Interviewer: How does the starting design sit on its target, a bacterial four-helix bundle protein?

Target: MMDQAPGISRTLSRQLLRSGTSIGANVEEGQASQSRADFVAKYSIACKEARETHYWLRLLSASEIVPTEKLKDLLDEADQLVAILISIVKKCRANNRKGDTKLEA

Starting design, a 68-residue minibinder: PPSRAELLRAVRRRVVADDDDDLDDDELRFYGGMIIYAALQIVASVLGDDDARDEIYRLAEALYEAHQ

Co-folded model of the target and the binder:
């Protein structure tokens, strides 16, 4: 029978810490990128990590390990991060396909 | 300083609601910093270790100030 020991709580927290900090790491790498394609690739990874972070928060909420009222705002904020990252990627991806500095001379 | 929720709402309003497709480089850098700040704050908020949580909060605030 699965134990409700702190090990499960620690496992979920470690996953959340990994995915949550990865959002920032990939955003940072994207901001240092030298090409639009690399920027889009890094922000796409950040978006995946934000979706994963949102998932871990939902697991914590369902497990009742963390008080639900504390998680409600965090779930909304993670959802906002996902929406923001999706929108940035969509805008940059559209411009990247068009060649945003098409010759005008 | 604005709360995490206020920052995210302002960024989403600019990025999602504005159908003009271009964010200039200054906006992308500024919003990148706000995204990093908010993500760190979310992670810190669920840590059960009060010392680790407070440390990450301090780091996130320092990054926010450095990005201004």
């Amino acid at each position: 029978m699965m134990d409700q020991a702190p090990g499960i709580s620690r496992t979920l927290s470690r996953q959340l810490l990994r995915s949550g900090t990865s959002i920032g790491a990939n955003v940072e790498e994207g901001q240092a990128s030298q090409s639009r394609a690399d920027f889009v690739a890094k922000y796409s990874i950040a978006c995946k990590e934000a979706r994963e972070t949102h998932y871990w928060l939902r697991l914590l909420s369902a497990s009742e390990i963390v008080p639900t009222e504390k998680l409600k705002d965090l779930l909304d904020e993670a959802d906002q991060l996902v929406a923001i990252l999706i929108s940035i990627v969509k805008k940059c991806r559209a411009n990247n396909r068009k060649g945003d500095t098409k010759l005008e001379a | 300083p604005p709360s995490r929720a206020e920052l995210l709402r302002a960024v989403r309003r600019r990025v999602v609601a504005d159908d003009d497709d271009d964010l200039d480089d200054d906006e992308l850098r500024f919003y990148g910093g706000m995204i990093i700040y908010a993500a760190l704050q979310i992670v810190a908020s669920v840590l059960g270790d009060d010392d680790a949580r407070d440390e990450i909060y301090r780091l996130a605030e320092a990054l926010y100030e450095a990005h201004q």

Designer: Its first helix follows the target from E77 to K91, a loop passes K91, and its second helix lies between target stretches L16 to Q31 and L74 to L85. These structures and all binding outcomes are computed, not measured, and may be mistaken.

Interviewer: The first round makes D22->N in the binder's loop, where aspartate has no steady target contact. Does it improve binding, or is it a liability?

Designer: It improves predicted binding and becomes the running best, which each round builds on until another design beats it. N22 only grazes target N95, but binder D21 gains a salt bridge to target K91, so the benefit may be indirect.

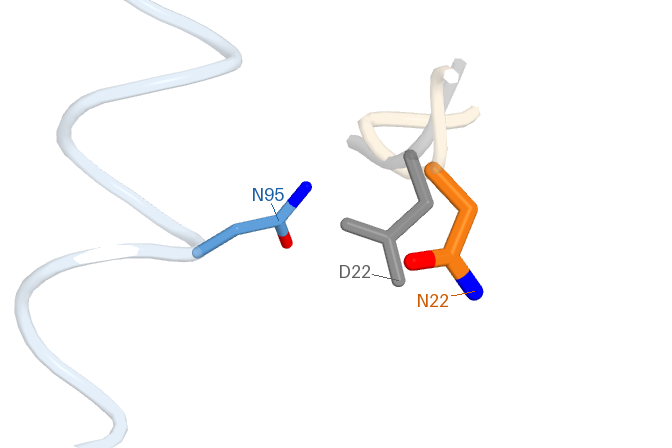
D22->N beside target N95, with the old side chain gray, the new orange and target residues blue. Throughout, dashed lines are the polar contacts of just the one model drawn; the discussion ignores those that don't recur across predictions.

Interviewer: In the first helix, A5 just brushes target E77. Any benefit from A5->S?

Designer: None; it's a predicted liability. Serine hydrogen-bonds to E77, but binder V15 and V16 lose hydrophobic contacts, which may outweigh that bond.

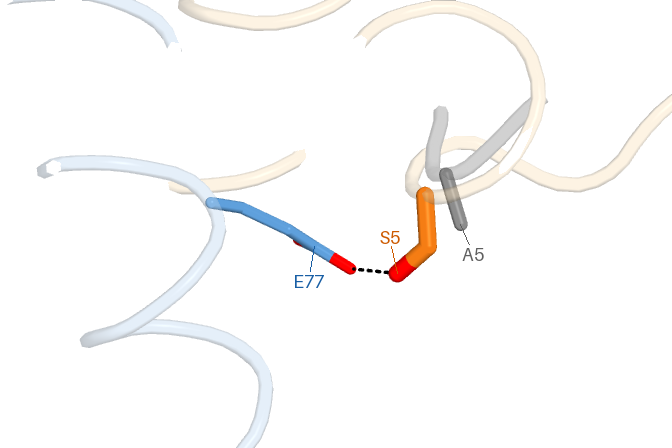
A5->S beside target E77.

Interviewer: First-helix V15 rests on target I84, S87 and I88, and second-helix I42 on target L74 and E77. Is binding worse or better with V15->D and I42->M together?

Designer: Far worse in the prediction, with no reliable placement of the binder. Burying aspartate's charge could be responsible, but the replacements aren't separated.

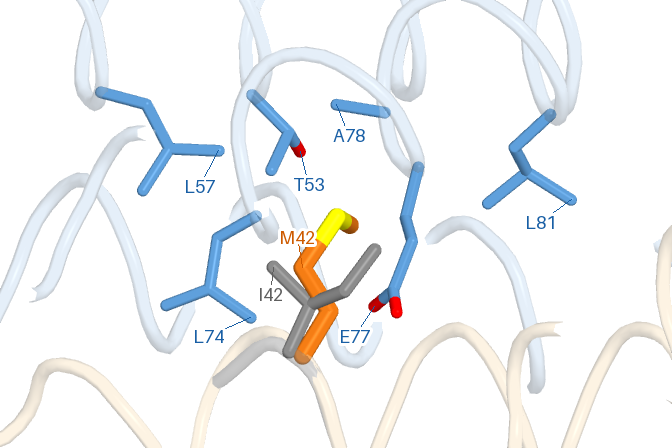
I42->M among target L74, E77, A78 and L81.

Interviewer: First-helix R4 forms a salt bridge with target E77. Tell me whether R4->Q affects binding.

Designer: It seems to: predicted binding weakens. Glutamine hydrogen-bonds to E77, while binder V15 loses target I84 and I88. The cost may lie in that distant packing.

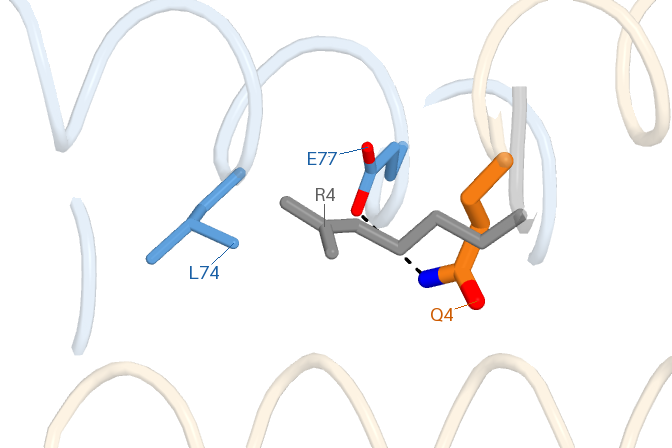
R4->Q near target L74 and E77.

Interviewer: Loop residue D21 pairs with target K91 and has a backbone hydrogen bond to target N95. Does D21->E help or hurt?

Designer: It's a predicted liability. Glutamate makes a backbone hydrogen bond to K91, but the salt bridge goes. The extra carbon probably misplaces the charge.

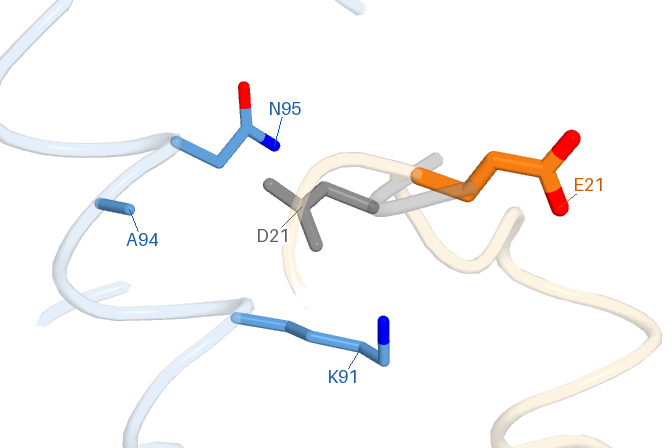
D21->E near target K91, A94 and N95.

Interviewer: L23, also in the loop, leans on target I88 and K91. Any benefit from L23->D?

Designer: None; predicted binding falls sharply. Aspartate gains a salt bridge to K91 but leaves I88, suggesting that a charge pair cannot replace hydrophobic cover here.

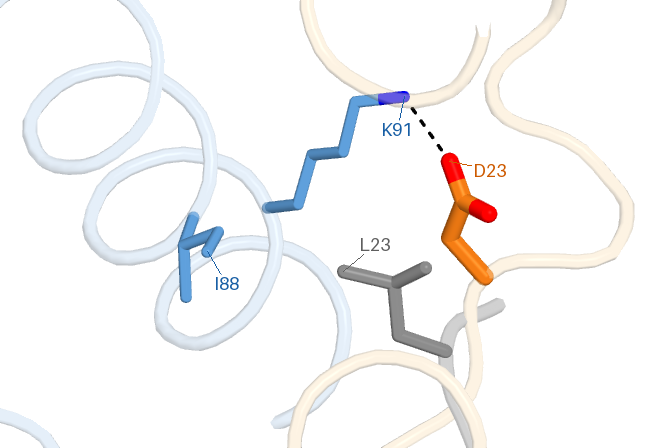
L23->D beside target I88 and K91.

Interviewer: Second-helix A39 sits against target I23. Is binding worse or better with A39->L?

Designer: Far worse, by prediction, and no dependable binding arrangement emerges. The helices probably approach too closely here to admit leucine.

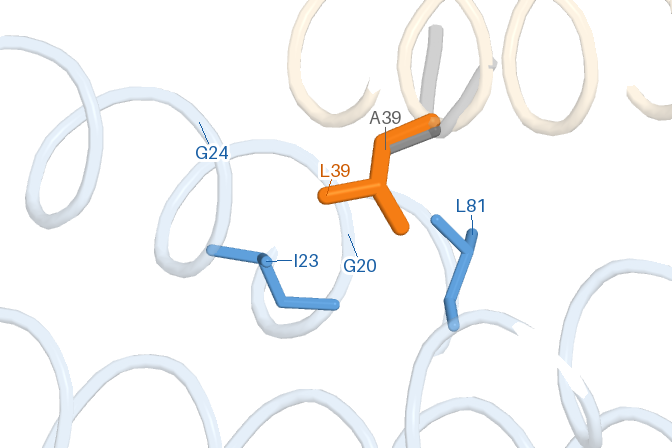
A39->L among target G20, I23, G24 and L81.

Interviewer: Second-helix L28 nestles against target F39 and C92. Tell me whether L28->Q affects binding.

Designer: It seems to: modelled binding weakens greatly. Glutamine retains F39 and a backbone hydrogen bond to target Q31, but loses C92. It probably fits this nonpolar patch less well than leucine.

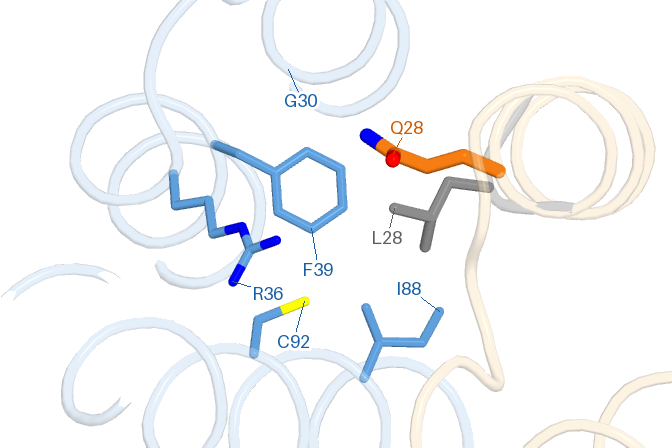
L28->Q among target F39, I88 and C92.

Interviewer: First-helix L8 touches target E77, Q80 and L81. Does L8->F improve binding, or is it a liability?

Designer: It's a computed liability. Phenylalanine keeps those neighbors and adds target I84, so the contacts don't explain the decline.

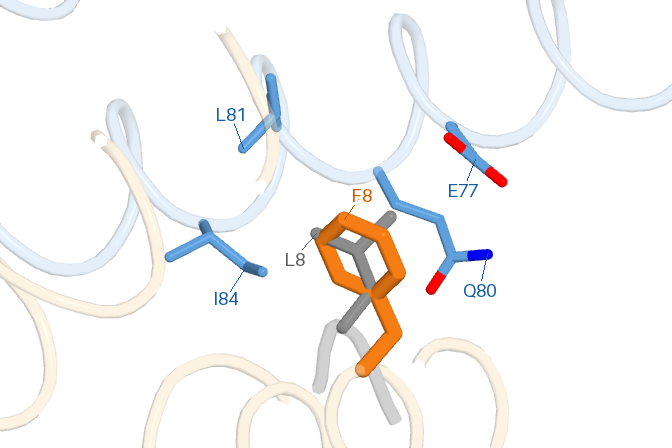
L8->F among target E77, Q80, L81 and I84.

Interviewer: Back to binder V15, on target I84, S87 and I88. Any benefit from V15->I?

Designer: None; binding is expected to weaken. Isoleucine reaches target K91, but both it and binder V16 lose I84. Its branched shape may add bulk in the wrong direction.

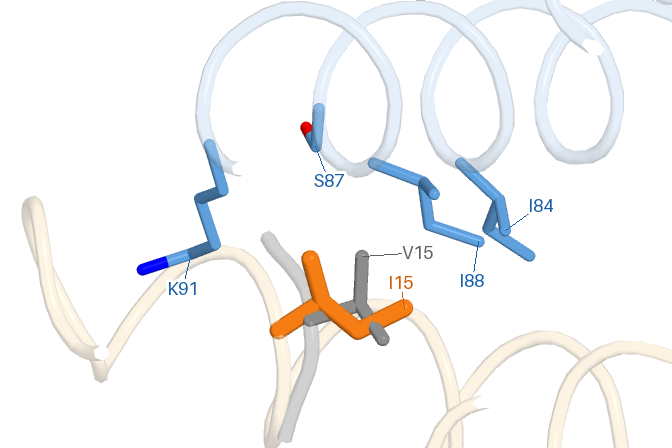
V15->I beside target I84, S87, I88 and K91.

Interviewer: Binder L28 still meets target F39 and C92. Is binding worse or better with L28->M?

Designer: Worse, the prediction says. Methionine keeps F39 but loses C92, as glutamine does. The milder penalty suggests that being nonpolar helps, and that leucine's shape matters too.

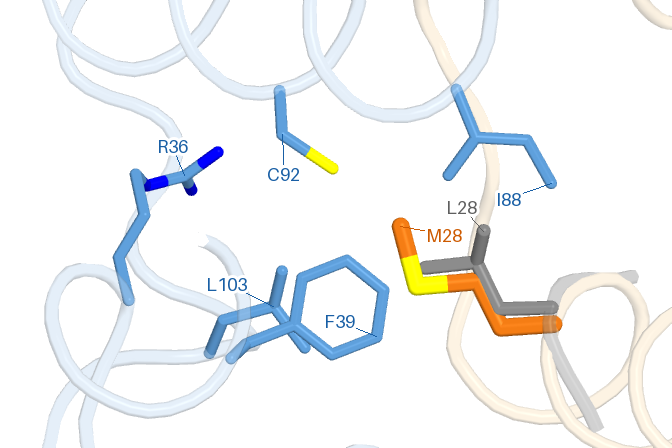
L28->M among target F39, I88 and C92.

Interviewer: Binder V15 lies on target I84, S87 and I88, and second-helix I36 on target G24, V27 and E28. Tell me whether V15->L with I36->R affects binding.

Designer: It seems to: predicted binding improves, and both enter the running best. Leucine keeps valine's contacts and adds target K91, including a backbone hydrogen bond. Arginine keeps V27 and forms a salt bridge with E28. Broader packing and charge pairing could each help, but neither replacement can be credited alone.

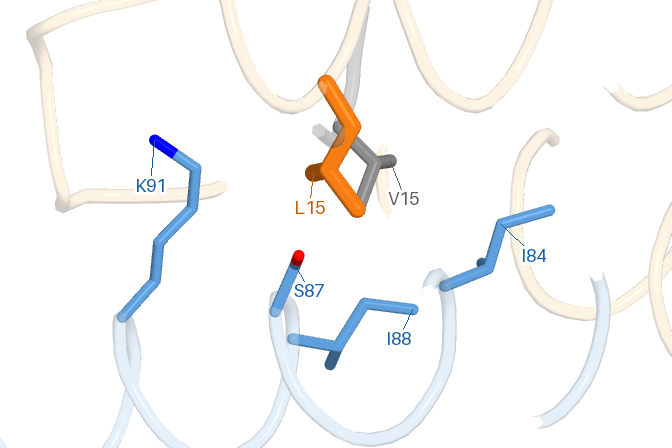
V15->L beside target I84, S87, I88 and K91.

Interviewer: Second-helix I35 is tucked against target L81, I84 and L85. Does I35->F help or hurt?

Designer: It's a severe predicted liability, leaving the binder's position uncertain. A rigid aromatic ring probably overfills this hydrophobic pocket.

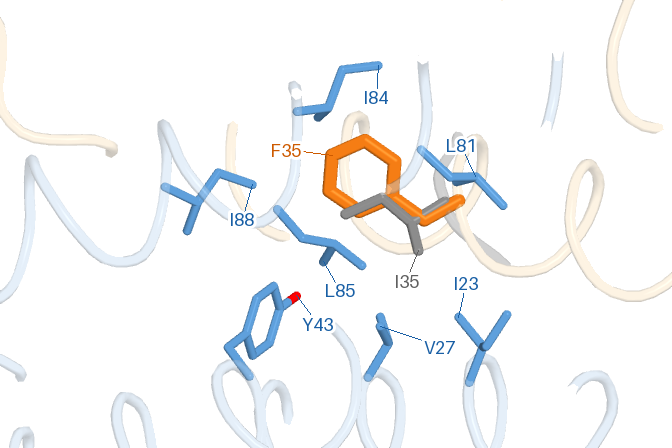
I35->F among target V27, L81, I84 and L85.

Interviewer: Binder L8 now contacts target E77, Q80 and I84. Any benefit from L8->A?

Designer: None; computed binding weakens. Alanine keeps only Q80, and binder I42 loses E77. A lone methyl group may leave too little nonpolar bulk here.

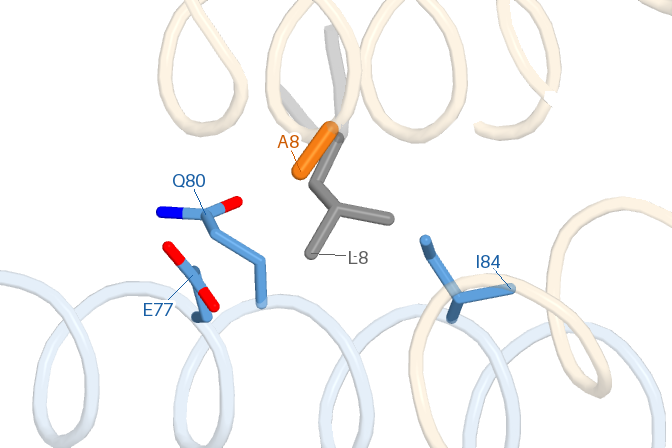
L8->A near target E77, Q80 and I84.

Interviewer: Loop residue N22 only skims target R36 and N95. Is binding worse or better with the reversal, N22->D?

Designer: Most likely neither; the prediction is about the same, so N22 stays. Aspartate skims the same residues. Asparagine's earlier advantage may depend on the surrounding sequence.

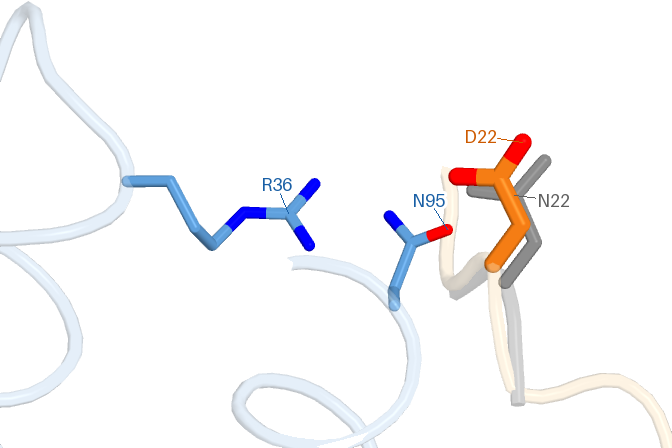
N22->D near target R36 and N95.

Interviewer: Binder R4 still has its salt bridge to target E77. Tell me whether R4->M affects binding.

Designer: It seems to: modelled binding improves, giving a new running best. Methionine lies against E77 without the bridge, and binder A5 settles onto target D76 and E77. Given glutamine's result, nonpolar packing seems more useful here than a polar bond.

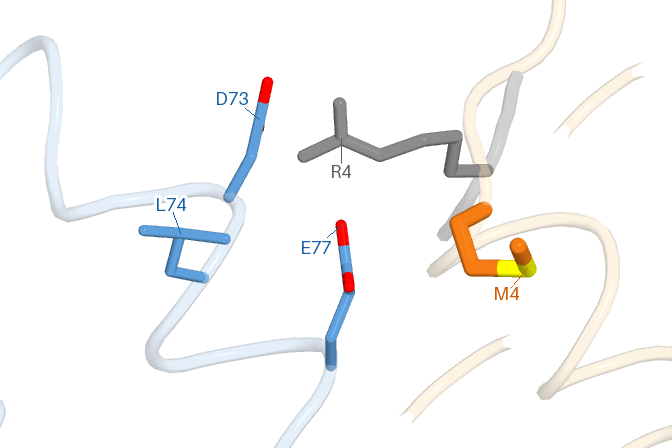
R4->M near target D73, L74 and E77.

Interviewer: In that design, binder L8 touches target E77, Q80, L81 and I84. Does L8->V improve binding, or is it a liability?

Designer: Neither; it's predicted to be neutral, and leucine stays. Valine keeps only Q80, but binder A5 gains a backbone hydrogen bond to E77, and binder L23 reaches target I88. Those gains may offset the loss.

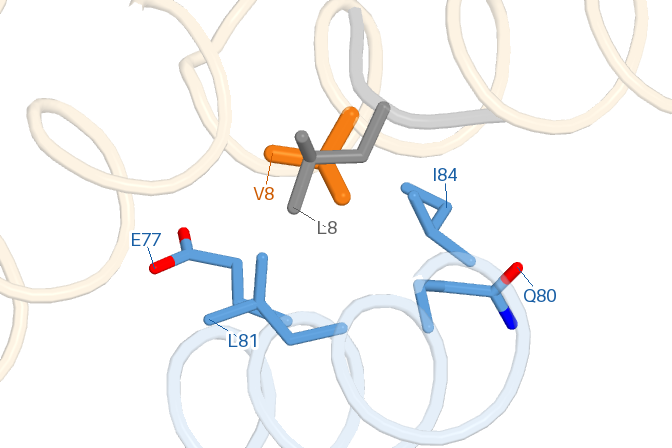
L8->V near target E77, Q80, L81 and I84.

Interviewer: In the second helix, A39 meets target I23, and L47 meets target L17. Any benefit from A39->Q with L47->V?

Designer: None; predicted binding is far worse. Glutamine touches target I23 and G24, while valine hardly reaches L17. Crowding at position 39 would agree with the leucine result there, but either replacement could contribute.

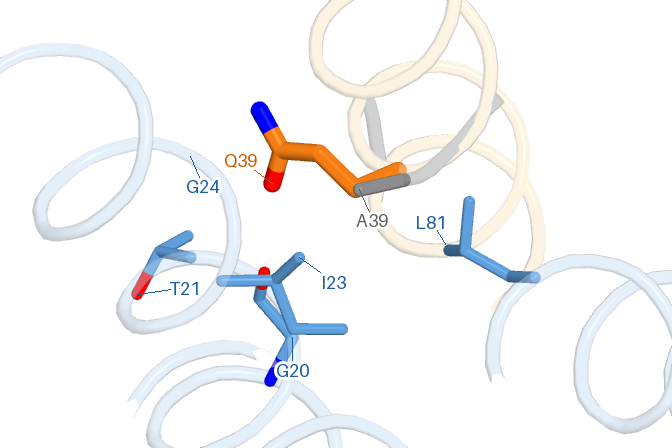
A39->Q among target G20, I23, G24 and L81.

Interviewer: Binder L15 covers target I84, S87, I88 and K91, while second-helix Q41 grazes target E77. Is binding worse or better with L15->F and Q41->R?

Designer: Most likely neither; computed binding is about level, so neither is kept. Arginine gains a salt bridge to E77, but phenylalanine leaves I84 and binder D21 loses its bridge to K91. The effects may cancel.

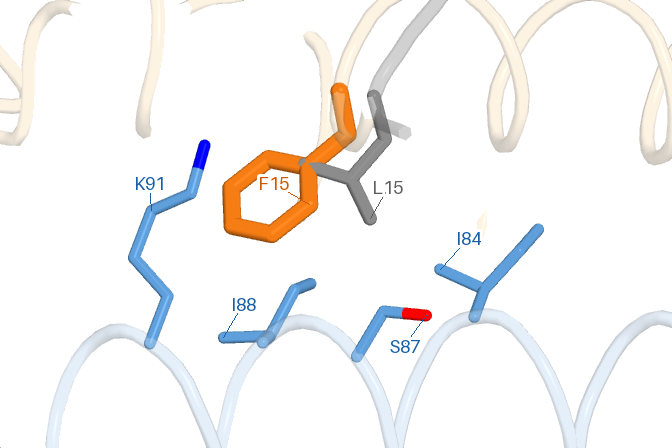
L15->F beside target I84, S87, I88 and K91.

Interviewer: Which design is best overall?

Designer: The one carrying R4->M, V15->L, D22->N and I36->R. It is predicted to bind far better than the start, with a confidently modelled interface.

Final design: PPSMAELLRAVRRRLVADDDDNLDDDELRFYGGMIRYAALQIVASVLGDDDARDEIYRLAEALYEAHQ

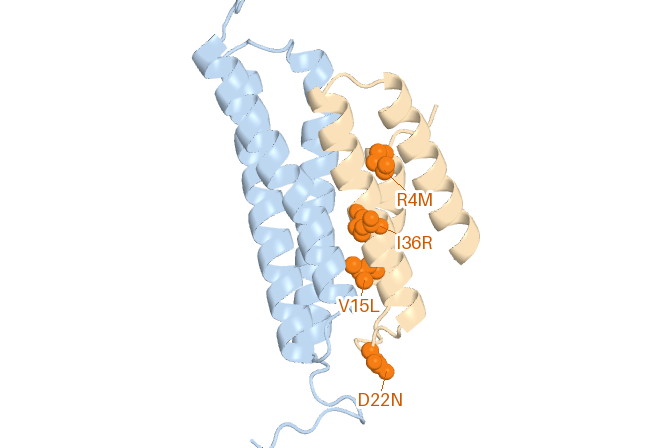
The final complex, with the target pale blue, the binder pale orange and side chains that differ from the start as orange spheres.

Interviewer: What does this target want from a binder?

Designer: The predictions favor a closely fitted nonpolar core: binder I35 against target L81, I84 and L85, a small alanine at 39 against target I23, and leucine at 28 against target F39. Along the first helix, they favor methionine at 4 and leucine or valine at 8. Leucine at 15, spanning target I84 to K91, does well together with arginine at 36, which pairs with target E28. In the loop, they favor aspartate at 21 for target K91 and leucine at 23, while position 22 matters less.

They disfavor larger side chains at 35 and 39, alanine or phenylalanine at 8, isoleucine at 15, and polar replacements for the leucines at 23 and 28. In these predictions, a new hydrogen bond or salt bridge seldom repays lost hydrophobic packing.